# Mutating a nanobody against a DUF1858 protein

The target was a bacterial DUF1858 domain-containing protein.

Target sequence: MQEPGETQPETSGTNKVNITKEMTTGEVTEKYPATREVFSKHFGKSCFDCPAFGTEDVNLACMMHNTDVEMFVSELIEAAQKELDSKAS

Starting nanobody, numbered sequentially along the chain: QVQLQESGGGLVQPGGSLRLSCAASGSTISGNYVGWYRQAPGKQREPVAISFASGPPNYAEPVKGRFTISRDNAQNKVYLQMNSLKPEDTAVYYCWLLDFRRREMSWGQGTQVTVSS

The two are predicted to dock like this:
């Protein structure tokens, strides 16, 4: 994952969201449960019942659902970051 | 062990055509998803085409109408017919297989396609 424009202060590496389009849908949703809302929004709630869910990477999932991957990853990161920020306060 | 072997890459002039092949072993393509990715120098990998287990294939926007994915379940092979090639199609092309029984995604080693005048 390339993060040239990371805006979060470098005070703690352990709270940094790490989501890339090469991660599987399973890895993303397990690490960052709030991202499930993003999957439901774009792919529909039935996507979690698909036998392939969890094993395909985000790239392929977006192509399967005709969804822009750059936009989708941005939304995944936003949802994950929002959840982390709400717990830190 | 799933293995994928691509072939058919090469050097071609703009407007030309190439047909890529991918031979699969250790799993069957029947009942699984198969497709193609590509990666140009200095760029991230991007999907090109998907052949679903049933129903029509899907394509990335830059290749729609020019590329055609197909499969031969009897020979356990996947193909990518690439027509009207452009310099921006220059990349290493990878075959992939999503094996539902093993719950794994497998990749080939890639074949180079170079479109240059």
């Amino acid at each position: 994952m390339q993060e040239p424009g990371e805006t979060q202060p470098e005070t703690s590496g352990t709270n940094k969201v790490n989501i890339t389009k090469e991660m599987t849908t399973g890895e993303v949703t397990e690490k960052y449960p709030a991202t499930r809302e993003v999957f439901s929004k774009h792919f529909g709630k039935s996507c979690f019942d698909c036998p392939a869910f969890g094993t395909e990477d985000v790239n392929l999932a977006c192509m399967m659902h005709n969804t822009d991957v750059e936009m989708f990853v941005s939304e995944l990161i936003e949802a994950a970051q929002k959840e982390l920020d709400s717990k830190a306060s | 062990q799933v293995q994928l072997q691509e072939s058919g890459g090469g050097l071609v002039q703009p407007g030309g055509s190439l047909r890529l092949s991918c031979a699969a072993s250790g799993s069957t393509i029947s009942g699984n998803y198969v497709g193609w990715y590509r990666q140009a120098p200095g760029k991230q990998r991007e999907p090109v085409a998907i052949s679903f287990a049933s129903g029509p294939p899907n394509y990335a926007e830059p290749v729609k109408g020019r590329f055609t994915i197909s499969r031969d379940n009897a020979q356990n092979k996947v193909y990518l017919q690439m027509n009207s090639l452009k310099p921006e199609d220059t990349a290493v092309y990878y075959c992939w297989l999503l094996d539902f029984r093993r719950r794994e995604m497998s990749w080939g080693q890639g074949t180079q396609v170079t479109v240059s005048s």

All structures and outcomes described here were predicted by computation, and none was measured in the laboratory.

## Mutant 1: Y33->R and I50->Y

Binder Y33, in CDR1, rested on target M64, while I50, in CDR2, lay against target L60, M63 and M64. Computed binding fell sharply with the two mutations, and the starting design remained the incumbent. The mutant could not be placed reliably on the target. A bulky tyrosine may have crowded this hydrophobic patch, although the arginine could also have been responsible.

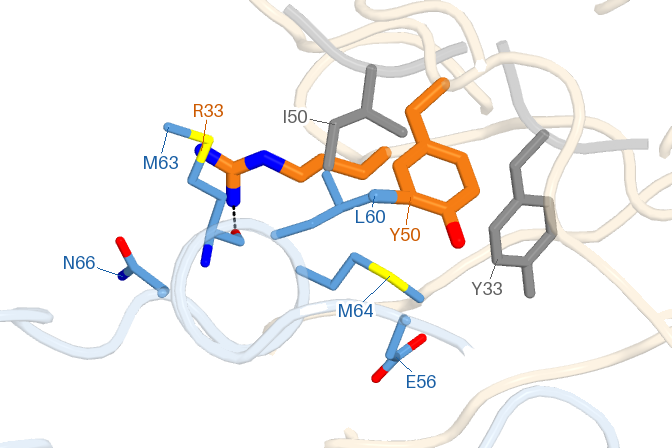
I50->Y and Y33->R near target E56, L60, M63, M64 and N66, with old side chains gray, new ones orange and target residues blue. The close-ups each come from a single predicted structure, whose polar contacts are dashed; a bond that most other predictions lack is treated as absent in the text.

## Mutant 2: N58->H and Y59->P

In CDR2, N58 hydrogen-bonded to the backbone of target M63, a residue that Y59 only grazed. Computed binding was essentially unchanged, so neither mutation was kept. H58 leaned on M63 and hydrogen-bonded to target N66, while P59 stayed peripheral. One hydrogen bond seemed to have been traded for another of similar worth.

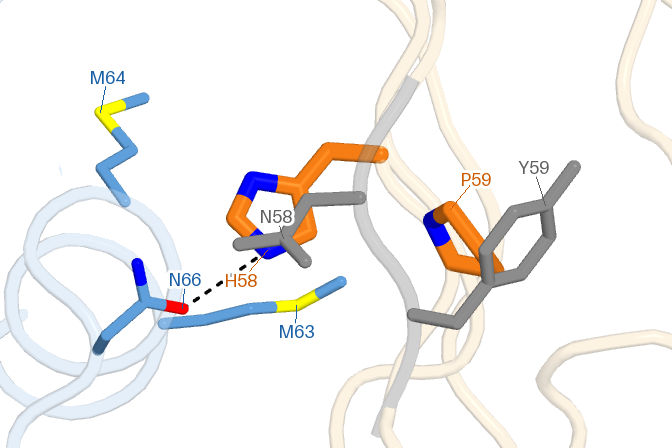
N58->H and Y59->P beside target M63, M64 and N66.

## Mutant 3: N58->Y and Y59->E

The same binder pair changed again: N58, bonded to the target's M63 backbone, and Y59, at the edge of that methionine. Computed binding went down, and the incumbent stayed. No dependable binding mode emerged to explain the loss or assign it to either mutation.

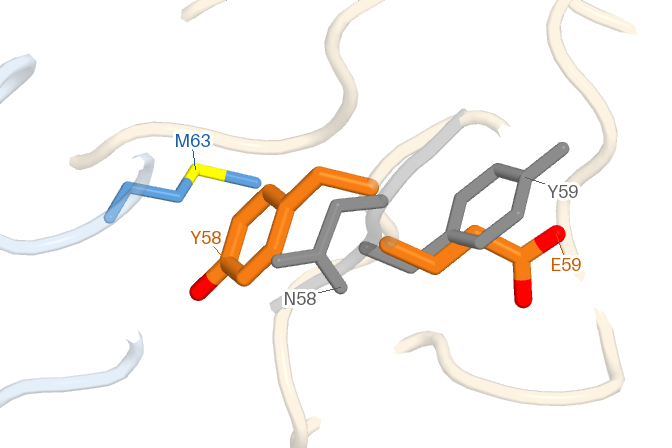
N58->Y and Y59->E overlaid on the incumbent's pose, near target M63.

## Mutant 4: Y33->E and F52->K

The binder's aromatic Y33 and F52 both sat against target M64. Replacing them with charged residues raised computed binding, and this mutant became the incumbent. K52 still lay on M64, presumably through the hydrocarbon part of its side chain, and binder N58 now touched M64 and hydrogen-bonded to its backbone. E33 came close to target E56, normally an unfavorable meeting of like charges. A better fit of CDR2 around M64 may have outweighed that cost.

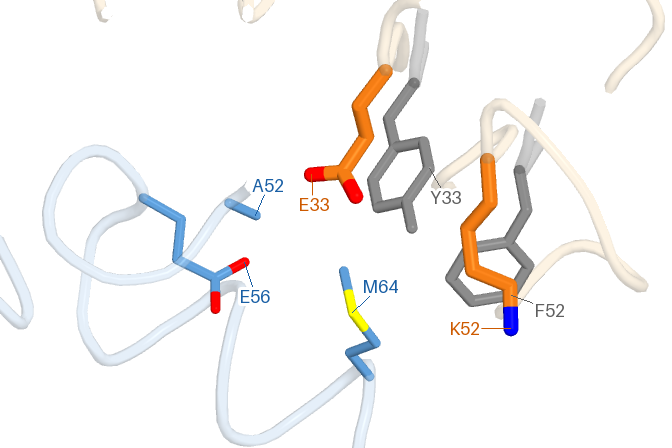
Y33->E and F52->K with target A52, E56 and M64.

## Mutant 5: E33->D and F100->G

Binder E33 stood near target E56, and F100, in CDR3, covered target loop residues P51 and A52. Computed binding dropped, and both mutations were discarded. D33 reached target M64, but G100 scarcely met the loop. Binder L98 lost A52, and N58 gave up M64 for a hydrogen bond to the target's M63 backbone. Glycine has no side chain, so poorer coverage of the loop was a likely cause.

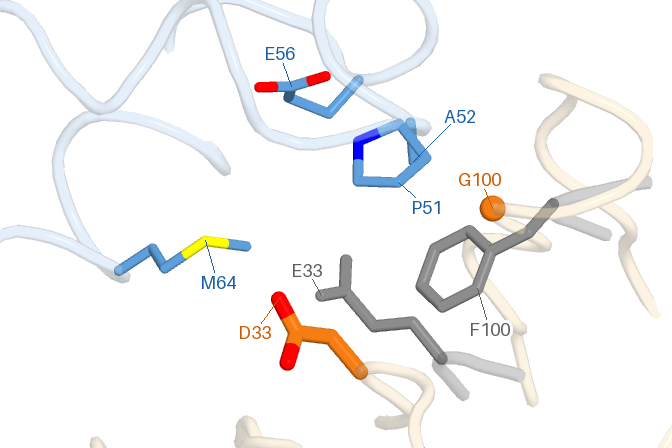
E33->D and F100->G with target P51, A52, E56 and M64.

## Mutant 6: I50->Y and Y59->F

Binder I50 nestled among target L60, M63 and M64, whereas Y59 merely brushed M63. The result was a steep fall in computed binding, leaving the incumbent in place. No convincing complex was predicted. Both mutants carrying Y50 had now fared very badly, which suggested that the ring was too large for this site, though it was never tested alone.

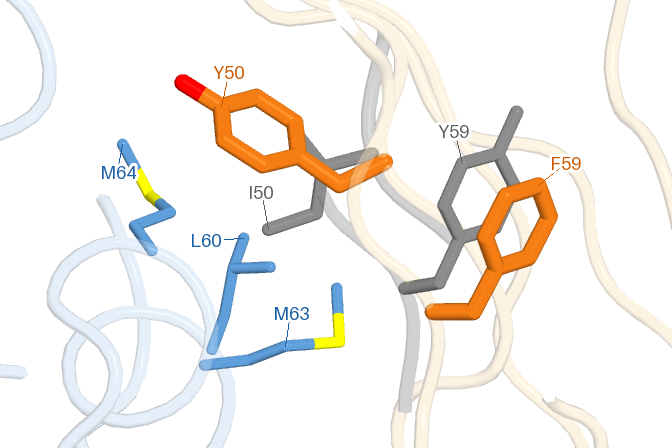
I50->Y and Y59->F beside target L60, M63 and M64.

## Mutant 7: W96->F and L98->I

In CDR3, W96 contacted target L60, and L98 spanned target A52, T55 and E56. These conservative mutations lowered computed binding and were dropped. F96 kept L60, which binder P47 also reached, but I98 lost A52 and binder K52 left target M64. Isoleucine branches closer to the backbone than leucine and may have fitted the loop less well; the smaller ring at 96 could also have mattered.

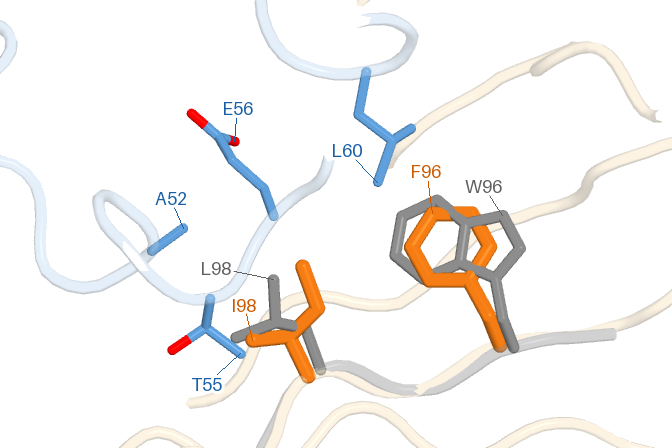
L98->I and W96->F with target A52, T55, E56 and L60.

## Mutant 8: L98->A and R103->E

Binder L98 lay across target A52, T55 and E56, while R103 skimmed target P51, F53 and T55. Computed binding went far down, and the incumbent held. With no trustworthy structure, the reasons were tentative: alanine would remove most of leucine's packing, and glutamate would bring negative charge toward a target loop bearing E56 and D57.

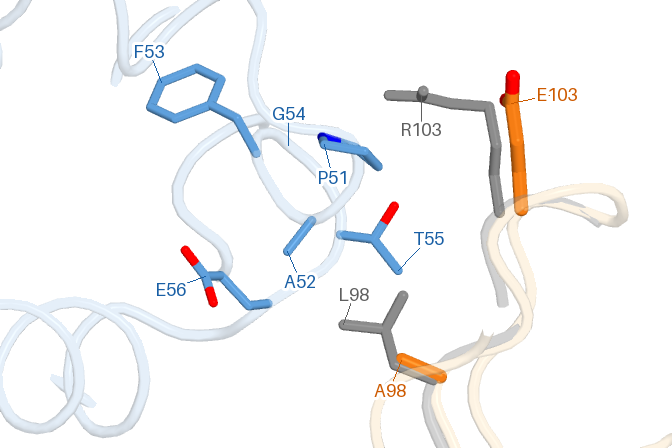
L98->A and R103->E overlaid on the incumbent's pose, along target P51 through E56.

## Mutant 9: E33->I and N58->L

Binder E33 neighbored target E56, and N58 both touched target M64 and bonded to its backbone. Making the two hydrophobic reduced computed binding, so neither mutation was retained. L58 met target M63 and M64, but I33 hardly reached M64. Binder K52 lost M64, and L98 lost target T55 and E56. These losses apparently outweighed both the removal of a like-charge pair and new framework contacts with target E22 and L60.

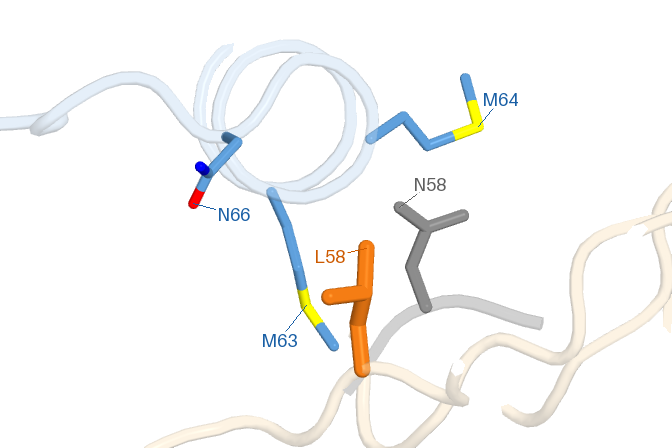
N58->L beside target M63, M64 and N66.

## Mutant 10: L98->H and F100->I

Binder L98 contacted target A52, T55 and E56, and F100 contacted target P51 and A52. A large drop in computed binding followed, and the incumbent was kept. The mutant's position on the target was uncertain. Polar histidine may have been a poor substitute for leucine, or isoleucine may have had an unsuitable shape for the loop.

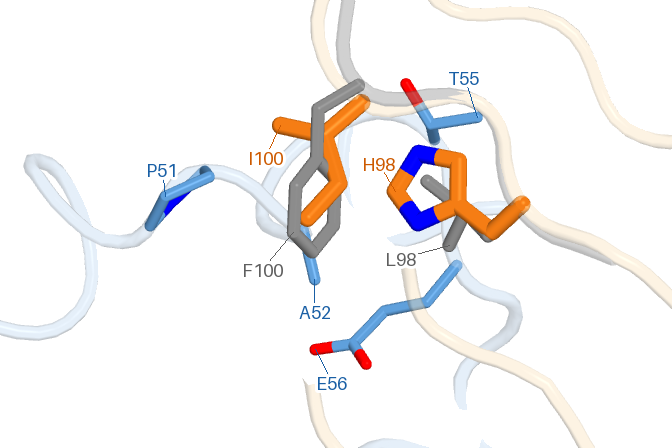
L98->H and F100->I overlaid on the incumbent's pose, with target P51, A52, T55 and E56.

## Mutant 11: F100->V and R103->E

Binder F100 sat over target P51 and A52, with R103 lightly touching the same loop. Computed binding plunged, and the mutant was set aside. No reliable arrangement was found. Both mutants containing E103 had suffered heavily, consistent with repulsion from the acidic loop, although valine might also have been too short at 100.

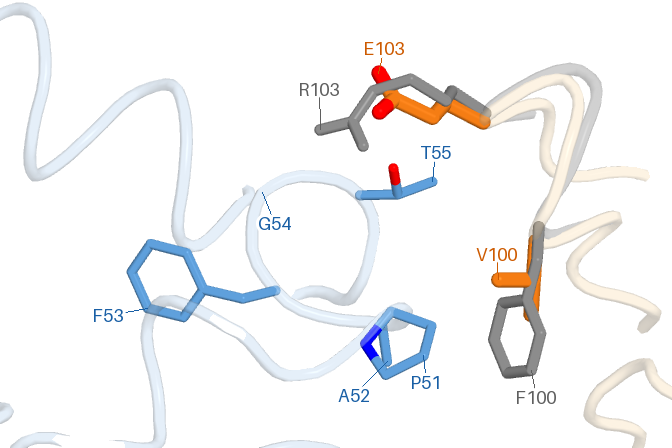
R103->E and F100->V overlaid on the incumbent's pose, along target P51 through T55.

## Mutant 12: N58->G and F100->Y

Binder N58 engaged target M64 and its backbone, while F100 rested on target P51 and A52. Computed binding declined, so the incumbent stood. The nanobody shifted, leaving Y100 on P51 without A52 and G58 just grazing target M63. Binder I50 lost target L60, and L98 lost target T55. Gains elsewhere, including a hydrogen bond from binder K52 to the M64 backbone, seemed too small to repay the lost packing.

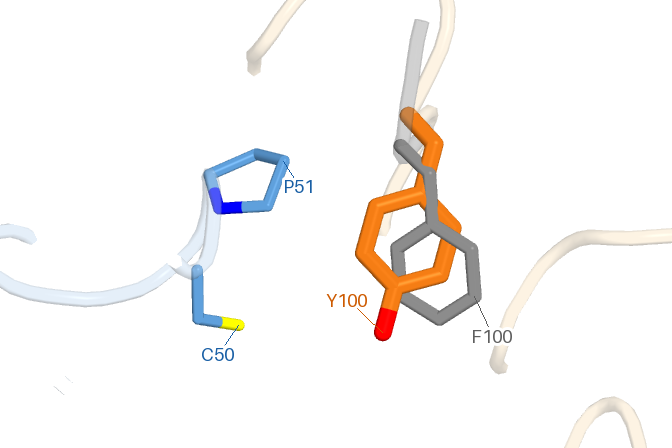
F100->Y near target C50 and P51, with the old binder overlaid on the new pose.

## Mutant 13: N58->V and F100->L

Binder N58, on target M64, and F100, on target P51 and A52, were both made aliphatic. Computed binding went up, giving a new incumbent. V58 settled against target M63, L100 preserved contact with P51 and A52, and binder R103 gained a hydrogen bond to the P51 backbone. Valine plausibly suited the methionine surface, and leucine may have covered the loop while leaving room for R103. Their contributions could not be separated.

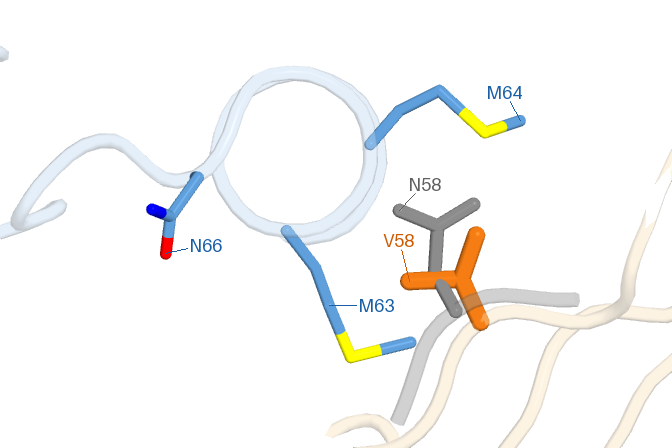
N58->V beside target M63, M64 and N66.

## Mutant 14: E104->A and M105->D

In CDR3, E104 made only glancing contact with target T55, and M105 leaned on target L60. The pair increased computed binding and was carried forward into a new incumbent. A104 remained marginal, while D105 lay against T55. In the framework, Y37 moved its packing from L60 to target D57, and P47 picked up L60. Binder I50 lost target M63, and L98 lost target E56. Net charge was unchanged, and this mixed exchange of contacts did not clearly explain the gain.

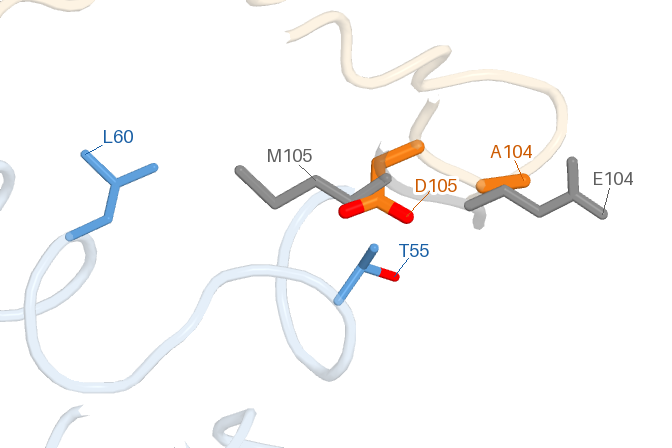
M105->D and E104->A with target T55 and L60.

## Mutant 15: W96->I and R103->A

Binder W96 pressed on target L60, and R103 now used its own backbone to hydrogen-bond to target T55. Computed binding fell a long way, and the incumbent remained. I96 made no lasting contact, and A103 only brushed T55. Binder Y37 regained L60, but D105 lost T55, and L98 lost both T55 and target A52. The two large side chains may have helped hold CDR3 in shape against the target.

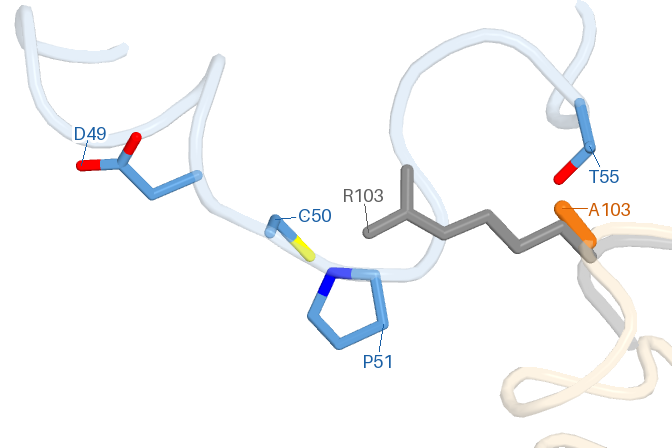
R103->A near target D49, C50, P51 and T55.

## Mutant 16: L98->M and R103->T

Binder L98 touched target A52 and T55, and the backbone of R103 bonded to T55. Lower computed binding ruled this pair out. M98 kept T55 but lost A52, T103 lacked the hydrogen bond, and binder D105 came away from T55. Threonine has the same backbone groups as arginine, so the missing bond suggested a change in how CDR3 sat.

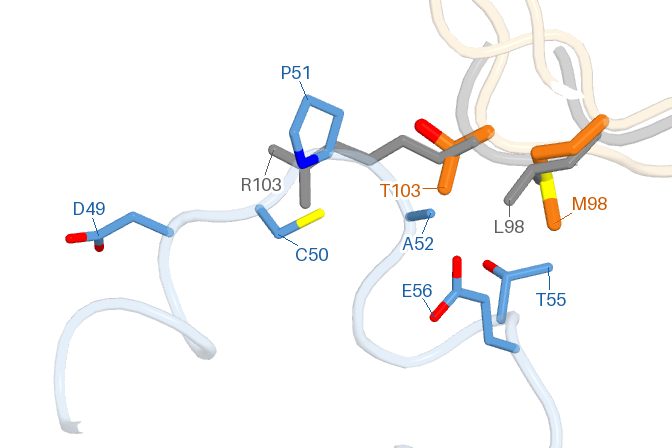
L98->M and R103->T with target D49, C50, P51, A52, T55 and E56.

## Mutant 17: K52->I and D105->R

Binder K52 lay along target M64, and D105 against target T55. Computed binding went down, and the incumbent was retained. R105 kept T55 and added a salt bridge to target D57, but I52 scarcely reached M64 and binder I50 lost it. The new charge pair probably could not make up for uncovering that methionine.

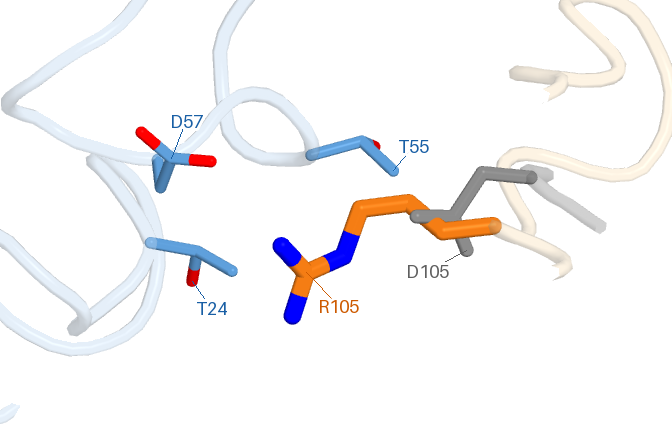
D105->R near target T24, T55 and D57.

## The final design

Mutant 14 was the best overall, carrying Y33->E, F52->K, N58->V, F100->L, E104->A and M105->D. Its computed binding was far above that of the starting nanobody, and its interface was predicted with confidence.

Final sequence: QVQLQESGGGLVQPGGSLRLSCAASGSTISGNEVGWYRQAPGKQREPVAISKASGPPVYAEPVKGRFTISRDNAQNKVYLQMNSLKPEDTAVYYCWLLDLRRRADSWGQGTQVTVSS

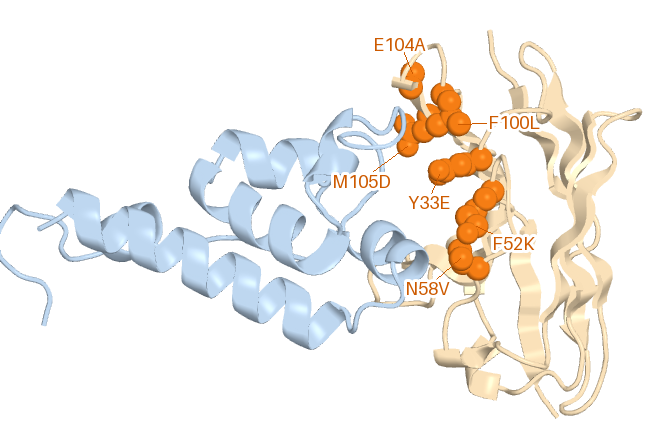
The final complex, with the target pale blue, the binder pale orange and side chains that differ from the start as orange spheres.

## What this target wants from a binder

The predictions favored covering two target surfaces together. The helical patch of L60, M63 and M64 took nonpolar contacts from binder P47, I50, V58 and W96, along with the long side chain of K52. Compact aliphatic residues suited positions 50 and 58, and a large aromatic suited 96. E33 was accepted alongside K52 despite lying near target E56.

On the target loop, P51, A52 and T55 were best served by leucines at binder positions 98 and 100, arginine at 103, and aspartate at 105 paired with alanine at 104. The framework contributed too, with Y37 hydrogen-bonding to target D57 and Q44 touching target E22.

The predictions disfavored tyrosine at 50, smaller residues at 96, and glycine, tyrosine or beta-branched residues at 100. They also disfavored every replacement tried for L98 and R103, including charge reversal at 103. Because the mutations came in pairs, these preferences remained inferences about single positions. A new hydrogen bond or salt bridge did not reliably raise computed binding when packing was lost elsewhere.